On this EF-hand domain-containing protein from Cyanophyceae, the binder, a nanobody, covers a largely helical surface and an adjoining loop. The surface offers nonpolar side chains for packing and exposed backbone groups for hydrogen bonding.

Target sequence: MATEQELRSLFDKLDRDQDGKVSLNDIFLSPGLSTIILLETSTNTPQELLAQSNLDKNDSITYEELKKVVKKAGNLT

Starting nanobody: EVQLVESGGGLVQPGGSLTLSCAASGSDFSKAPMAWYRQAPGKKRELVAGILADGYLMYMDSVKGRFTISRDNAKNSVYLQMNSLRAEDTAVYYCSAVVSLGGPYNWKKYWGQGTLVTVSS

Predicted starting complex, target first:
Amino acid sequence: MATEQELRSLFDKLDRDQDGKVSLNDIFLSPGLSTIILLETSTNTPQELLAQSNLDKNDSITYEELKKVVKKAGNLT
Amino acid sequence: EVQLVESGGGLVQPGGSLTLSCAASGSDFSKAPMAWYRQAPGKKRELVAGILADGYLMYMDSVKGRFTISRDNAKNSVYLQMNSLRAEDTAVYYCSAVVSLGGPYNWKKYWGQGTLVTVSS
């Protein structure tokens, strides 16, 4: 499992406005963060993850919301 | 096109060791994250170990210190060295790779067929 510190660091680099939120589109354009998410869940594509979590790629989420999405997607396999 | 072929599974006694191999073909895997998963009967498939293009390593807590993932980009291969094996490590082990299909946002995770590891006295 990726450490919380490493996931947080990657998320914060995408949060250029430092408002605590990053769009899902920007997350999945990040090769580091998107591949960690795909490896830690049972999903095979970003589109599958969004569908399982009932989220849109244009939605913005906090780091804590991202952690919940990843945990839920791994549990729902 | 993309093919992942696992090998190295078998029957081993508790405390024993095995090395799993995964040969990949059909794409450039030098930048592809690769991973090992396992699925025991009646359980969900779980990530065991992963390796990213930059060498970042991920392990599930229960295998830390016992299993080592490594890759050989020249051979398009990833390996899982499994030491101090336990009965609970019994599972079908799957190799996986995350490959770009062209352009950003277009990533897909591919799977091998699996190799059975049985740890039994």
């Amino acid at each position: 499992m990726a450490t919380e510190q490493e996931l947080r660091s990657l998320f914060d680099k995408l949060d250029r406005d430092q408002d605590g939120k990053v769009s899902l589109n920007d997350i999945f354009l990040s090769p580091g963060l998107s591949t960690i998410i795909l490896l830690e869940t049972s999903t095979n594509t970003p589109q599958e993850l969004l569908a399982q979590s009932n989220l849109d790629k244009n939605d913005s989420i906090t780091y804590e919301e991202l952690k919940k999405v990843v945990k839920k997607a791994g549990n729902l396999t | 096109e993309v093919q992942l072929v696992e090998s190295g599974g078998g029957l081993v006694q508790p405390g024993g060791s095995l090395t799993l191999s995964c040969a990949a073909s059909g794409s450039d895997f030098s930048k592809a994250p690769m991973a090992w998963y396992r699925q025991a009967p009646g359980k969900k498939r779980e990530l065991v170990a992963g390796i990213l293009a930059d060498g970042y390593l991920m392990y599930m807590d229960s295998v830390k210190g016992r299993f080592t993932i490594s890759r050989d980009n020249a051979k398009n291969s990833v390996y899982l060295q499994m030491n101090s094996l336990r009965a609970e490590d019994t599972a079908v082990y799957y190799c996986s790779a995350v490959v770009s299909l062209g352009g950003p946002y277009n990533w897909k995770k591919y799977w091998g067929q699996g190799t059975l590891v049985t740890v039994s006295s």

All structures and binding outcomes here are computed, and none has been tested experimentally. Numbering is sequential along each chain and follows no antibody scheme. Mutations are always in the binder, and each candidate is built from the running best, initially the starting nanobody.

## Candidate 1

The predicted outcome for L52Q+W107N, against the starting nanobody, is a wash. Originally, L52 in CDR2 rests against target I36, and W107 in CDR3 against target P31 and T35. The variant docks differently, with Q52 hydrogen bonding to target T35 and N107 to the backbone of target S42. These polar contacts may offset the lost packing, but neither mutation is kept.

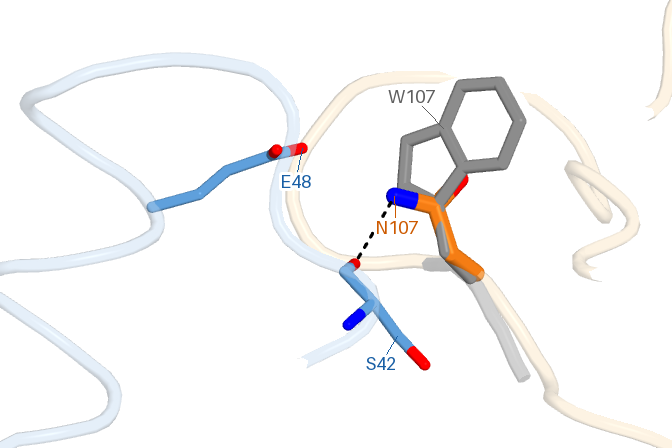
W107N near target S42 and E48, with the old binder laid onto the new pose (old side chain gray, new orange, target residues blue). Each close-up shows one of several predicted models, with close polar atoms joined by dashes; the text counts only contacts that most of the models share.

## Candidate 2

With M58H+K109S, modeled binding drops sharply. M58 in CDR2 normally touches target M1, A2 and L39, while K109 in CDR3 hydrogen bonds to the backbone of target L38, T41 and T43. The variant has no reliable pose. Serine is probably too short to replace lysine, although histidine may also contribute to the loss.

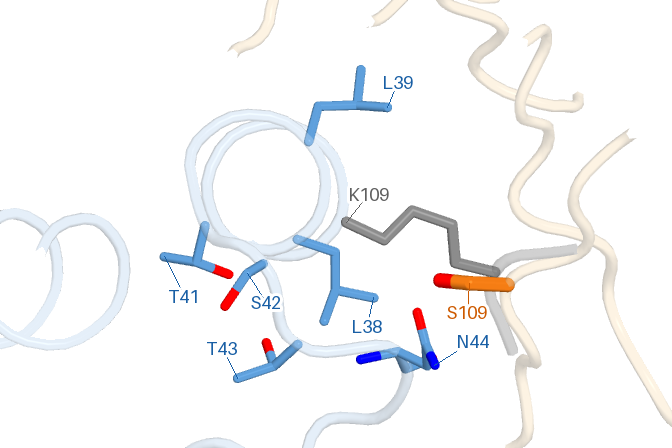
K109S on the earlier pose, beside target L38, L39 and T41 through N44.

## Candidate 3

For K109G alone, the computed verdict is a large loss. No convincing complex emerges, and this time position 109 is isolated. The lysine's charged tip probably anchors the binder among backbone carbonyls where a target helix ends. Glycine removes that tip and may also loosen the main-chain hydrogen bond to target N44.

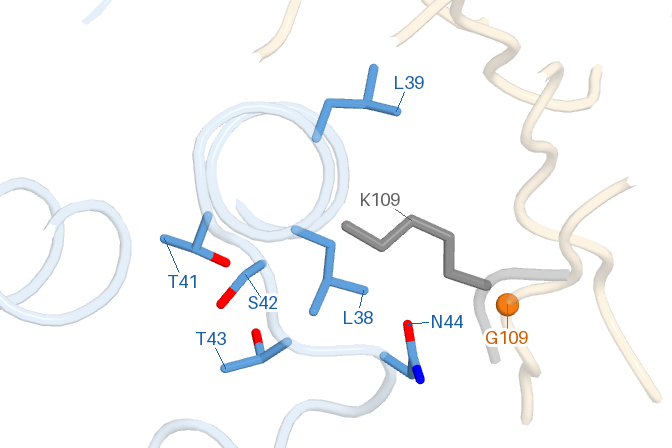
K109G on the earlier pose, with target L38, L39 and T41 through N44.

## Candidate 4

L52V reduces predicted target engagement relative to the running best. Leucine reaches target I36, whereas the valine variant cannot be placed with confidence. Both residues are hydrophobic, so the shorter reach or earlier branching of valine is the likely problem.

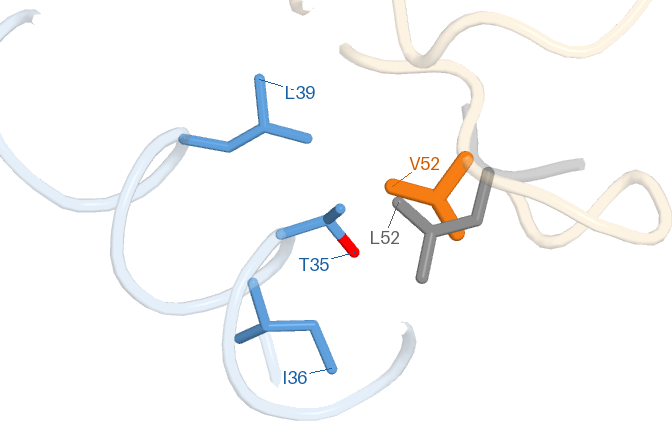
L52V beside target T35, I36 and L39.

## Candidate 5

Built from the running best, V98T+K108V is predicted to be the weaker binder. In CDR3, V98 lies against target L38 and L39, and K108 against target T45. Threonine would bring a hydroxyl to the leucines, and valine would shorten the reach to the loop. Either could matter, and the variant's pose is too uncertain to tell.

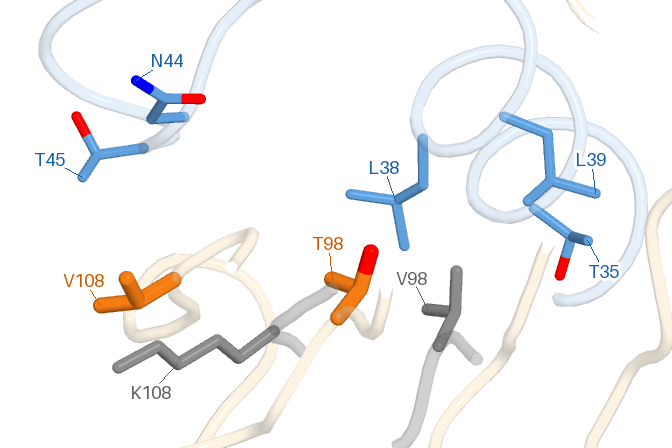
V98T+K108V with target T35, L38, L39, N44 and T45.

## Candidate 6

Per the model, Y56R+M58I greatly enhances recognition of the target, and it becomes the running best. In CDR2, R56 retains the tyrosine's packing against target E6 but not its hydrogen bond. I58 meets target T3 in place of M1, A2 and L39. Binder L52 gains contact with target E6, while framework L47 leaves target L39. The CDR2 edge may seat better, but these contacts do not clearly explain so large a gain.

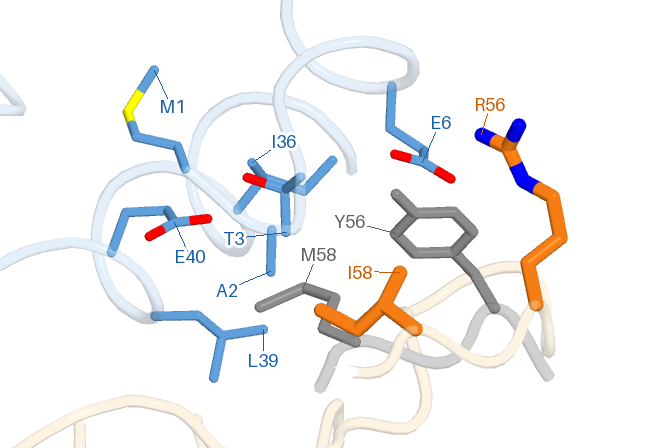
Y56R+M58I among target M1, A2, T3, E6 and L39.

## Candidate 7

Compared with the running best, the predicted outcome for P33A is a gain. This CDR1 position keeps its contact with target T35 and adds L39. In CDR3, Y105 and W107 gain hydrogen bonds to the backbone of target L24 and F28, respectively. Removing the proline ring may let the loops settle more closely, and P33A is carried forward.

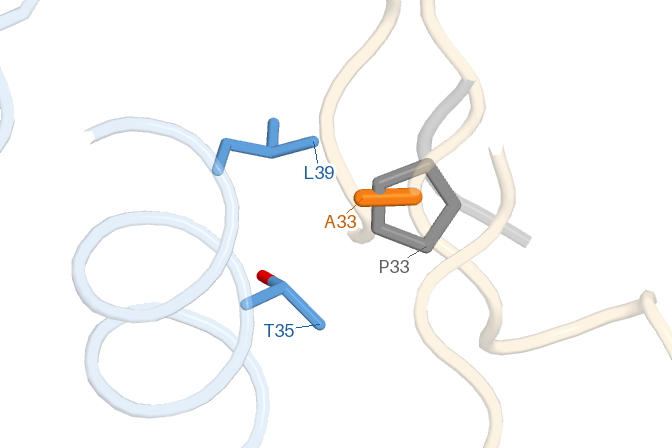
P33A beside target T35 and L39.

## Candidate 8

With the reversion R56Y, modeled binding holds steady. Both side chains lie against target E6. Tyrosine removes a positive charge near target K13, but binder D54 now approaches the similarly negative target E6. One repulsion may replace another, and R56 stays.

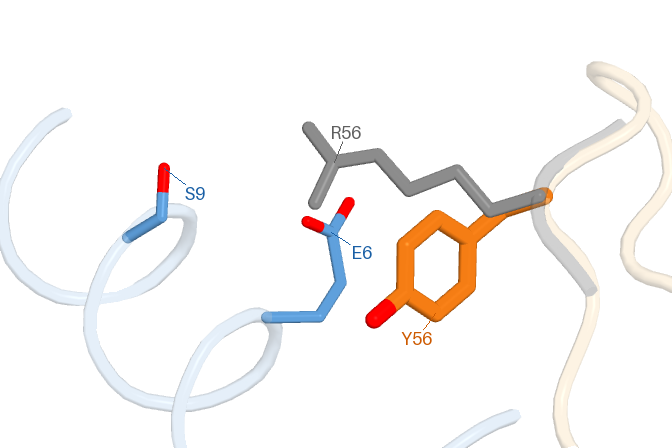
R56Y near target E6 and S9.

## Candidate 9

The computed verdict on A33W+R56S is a large loss. No dependable pose remains. A33 fits against target T35 and L39, where an indole ring probably lacks room, although serine may also sacrifice the packing of binder R56 on target E6.

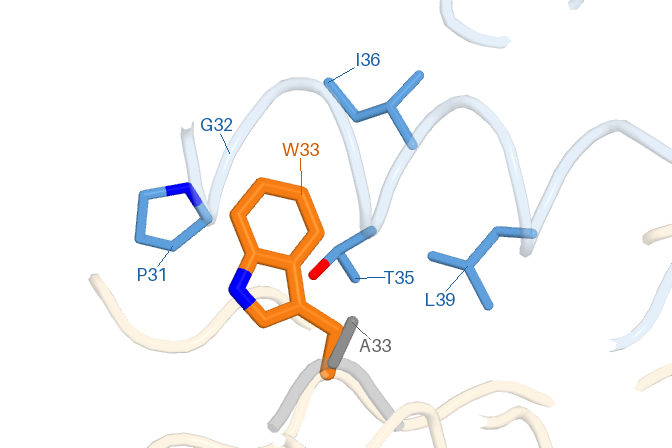
A33W with target P31, G32, T35, I36 and L39.

## Candidate 10

R56H leaves predicted engagement comparable to the running best and is not adopted. Histidine lies against target E6 just as arginine and tyrosine do, suggesting that this contact does not require a full positive charge.

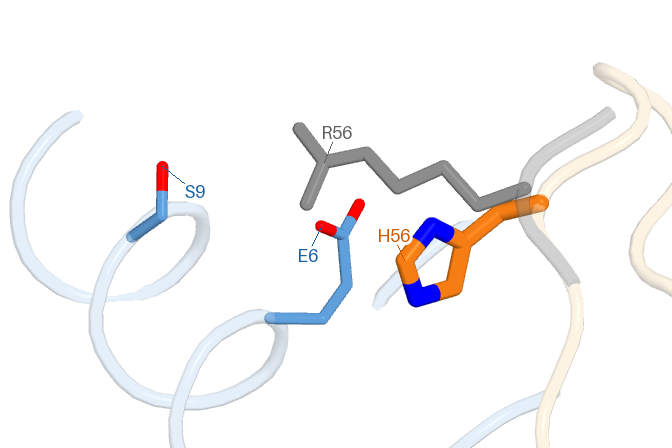
R56H near target E6 and S9.

## Candidate 11

The V98F+W107Q variant is expected to be much the weaker binder. In the running best, W107 spreads across target P31, S34, T35 and P46, hydrogen bonding to S34 and the F28 backbone. Q107 offers only a hydrogen bond to target T35.

F98 keeps target L38 and L39 but loses T35, while binder A33 leaves target T35 and L39, and binder L52 leaves target I36. A new salt bridge from R56 to target E6 and contact between Y105 and target L29 do not compensate. Lost tryptophan packing and a phenyl ring wedging the surfaces apart are both plausible causes.

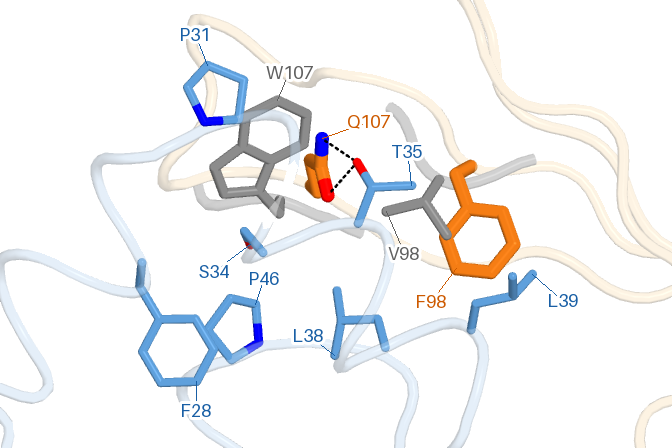
V98F+W107Q among target F28, P31, S34, T35, L38, L39 and P46.

## Candidate 12

Per the model, I58M+P104D probably leaves recognition intact. M58 exchanges target T3 for M1, A2 and E40, and D104 in CDR3 touches target L29 as proline does. Binder L47 gains target M1 and L39, while Y105 loses its bond to target L24. Neither mutation is kept. Since methionine returns without an evident net cost, I58 cannot be given sole credit for candidate 6.

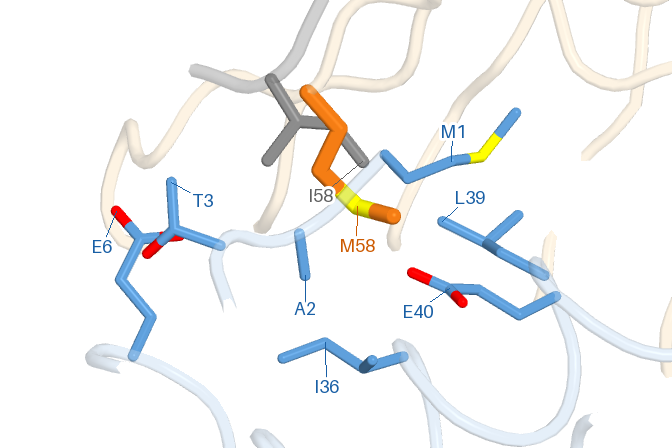
I58M near target M1, A2, T3, L39 and E40.

## Candidate 13

Against the running best, the predicted outcome for S96T+W107Y is a loss. S96 in CDR3 has no steady target contact, and threonine only grazes target L39. Y107 covers the same residues as tryptophan but lacks its hydrogen bonds to target F28 and S34. An aromatic ring alone may therefore be insufficient, though an effect of T96 cannot be excluded.

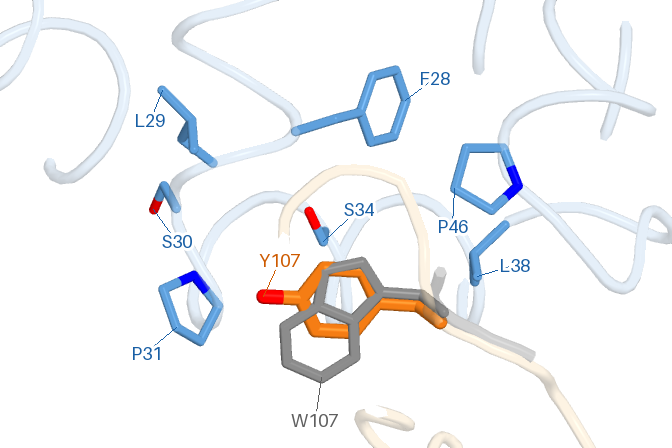
W107Y with target F28, P31, S34 and P46.

## Candidate 14

With V98W+K109L, modeled binding falls steeply. The binder adopts another pose, in which W98 leaves target T35, L38 and L39 for a patch including L10, K13, L14 and L29. L109 merely brushes target K13 and L14. A leucine side chain cannot make the lysine's hydrogen bonds, and tryptophan may be too large for the valine's site.

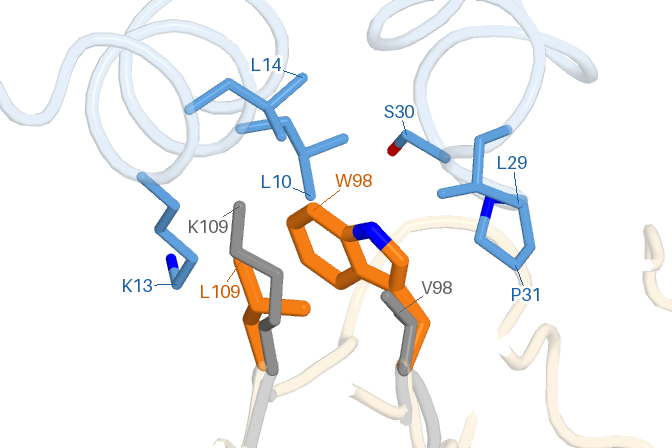
V98W+K109L near target L10, K13, L14 and L29 through P31, with the old binder laid onto the new pose.

## Candidate 15

For R56Y+Y105G, the computed verdict is a gain, making it the running best. Y56 still meets target E6, with binder D54 again near that acid. Y105 hydrogen bonds to the backbone of target L24 and N25 and packs against N25, F28, P46, L50 and K57, whereas glycine only skims target F28, L29 and P46. Binder A33 and P104 also lose target L39 and L29, respectively.

Because R56Y alone is neutral on this same background, the gain points to Y105G. The diminished contacts do not explain it, but glycine may relieve strain in CDR3.

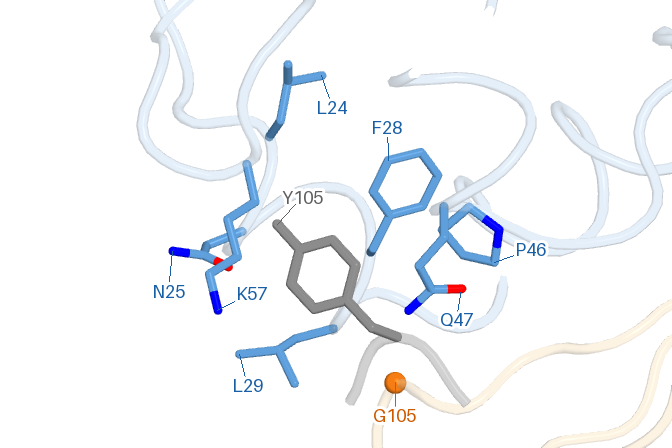
Y105G among target L24, N25, F28, L29, P46, Q47 and K57.

## Candidate 16

A33I+Y59I greatly reduces predicted engagement relative to the running best. A33 sits against target T35, while Y59 in CDR2 hardly reaches target A2. The variant gives no trustworthy pose. Crowding at position 33 would agree with candidate 9, but both candidates carry a second mutation.

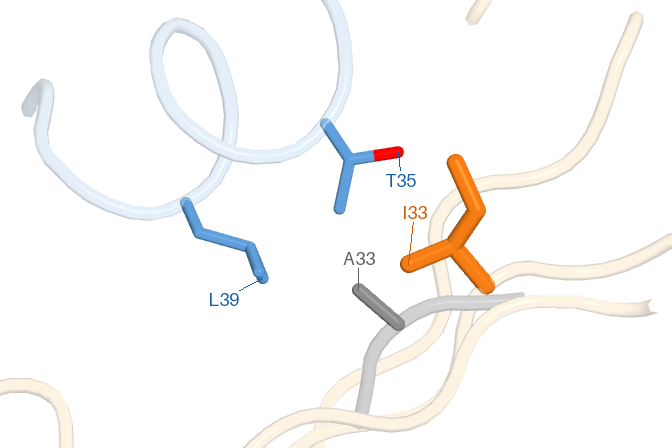
A33I beside target T35 and L39.

## Candidate 17

Built from the running best, G105F+W107S is predicted to bind far more weakly. F105 recovers much of the former tyrosine's packing, including target N25, F28 and K57. S107, however, loses the tryptophan's hydrogen bonds and makes only glancing contacts, and binder A33 and V98 both leave target T35. Added packing at 105 apparently cannot replace the tryptophan, and may itself undo the benefit of glycine.

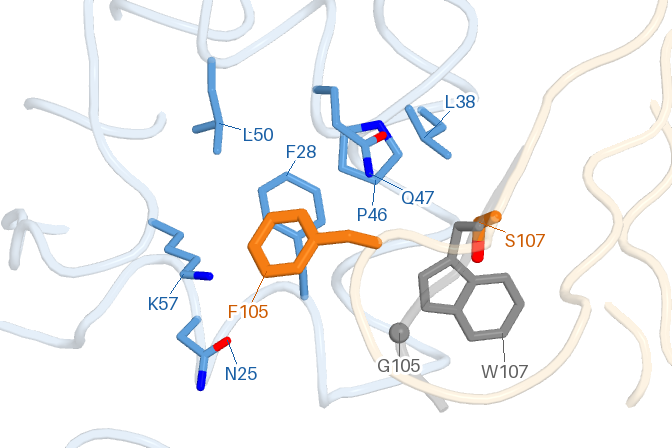
G105F+W107S with target N25, F28, L38, P46, Q47, L50 and K57.

## The resulting design

The best design overall is candidate 15, which differs from the start by P33A+M58I+Y105G and is predicted to bind far better, in a confidently modeled pose.

Final sequence: EVQLVESGGGLVQPGGSLTLSCAASGSDFSKAAMAWYRQAPGKKRELVAGILADGYLIYMDSVKGRFTISRDNAKNSVYLQMNSLRAEDTAVYYCSAVVSLGGPGNWKKYWGQGTLVTVSS

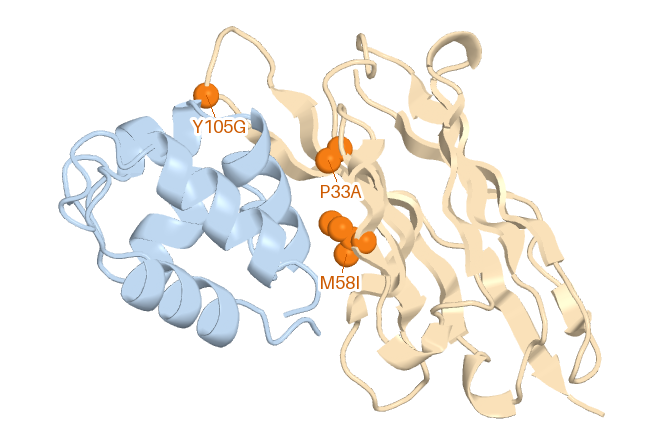
The final complex, with the target pale blue, the binder pale orange and side chains that differ from the start as orange spheres.

The predictions favor an interface built around the target helix bearing T35, L38 and L39 and the loop that follows. Binder K109 supplies a long hydrogen bond donor to the target backbone, W107 combines broad aromatic packing with hydrogen bonding, and V98 provides a compact hydrophobic contact. L52 reaches target I36, while framework Y37 and W111 hydrogen bond to target L39 and N44, respectively.

Around this core, the predictions favor small residues at binder positions 33 and 105, and tolerate tyrosine, arginine or histidine at 56 and isoleucine or methionine at 58. They argue against removing the K109 side chain or shortening L52. On the less direct evidence of paired mutations, they also discourage bulk at 33 or 98, polarity at 98, and replacing W107 within this pose.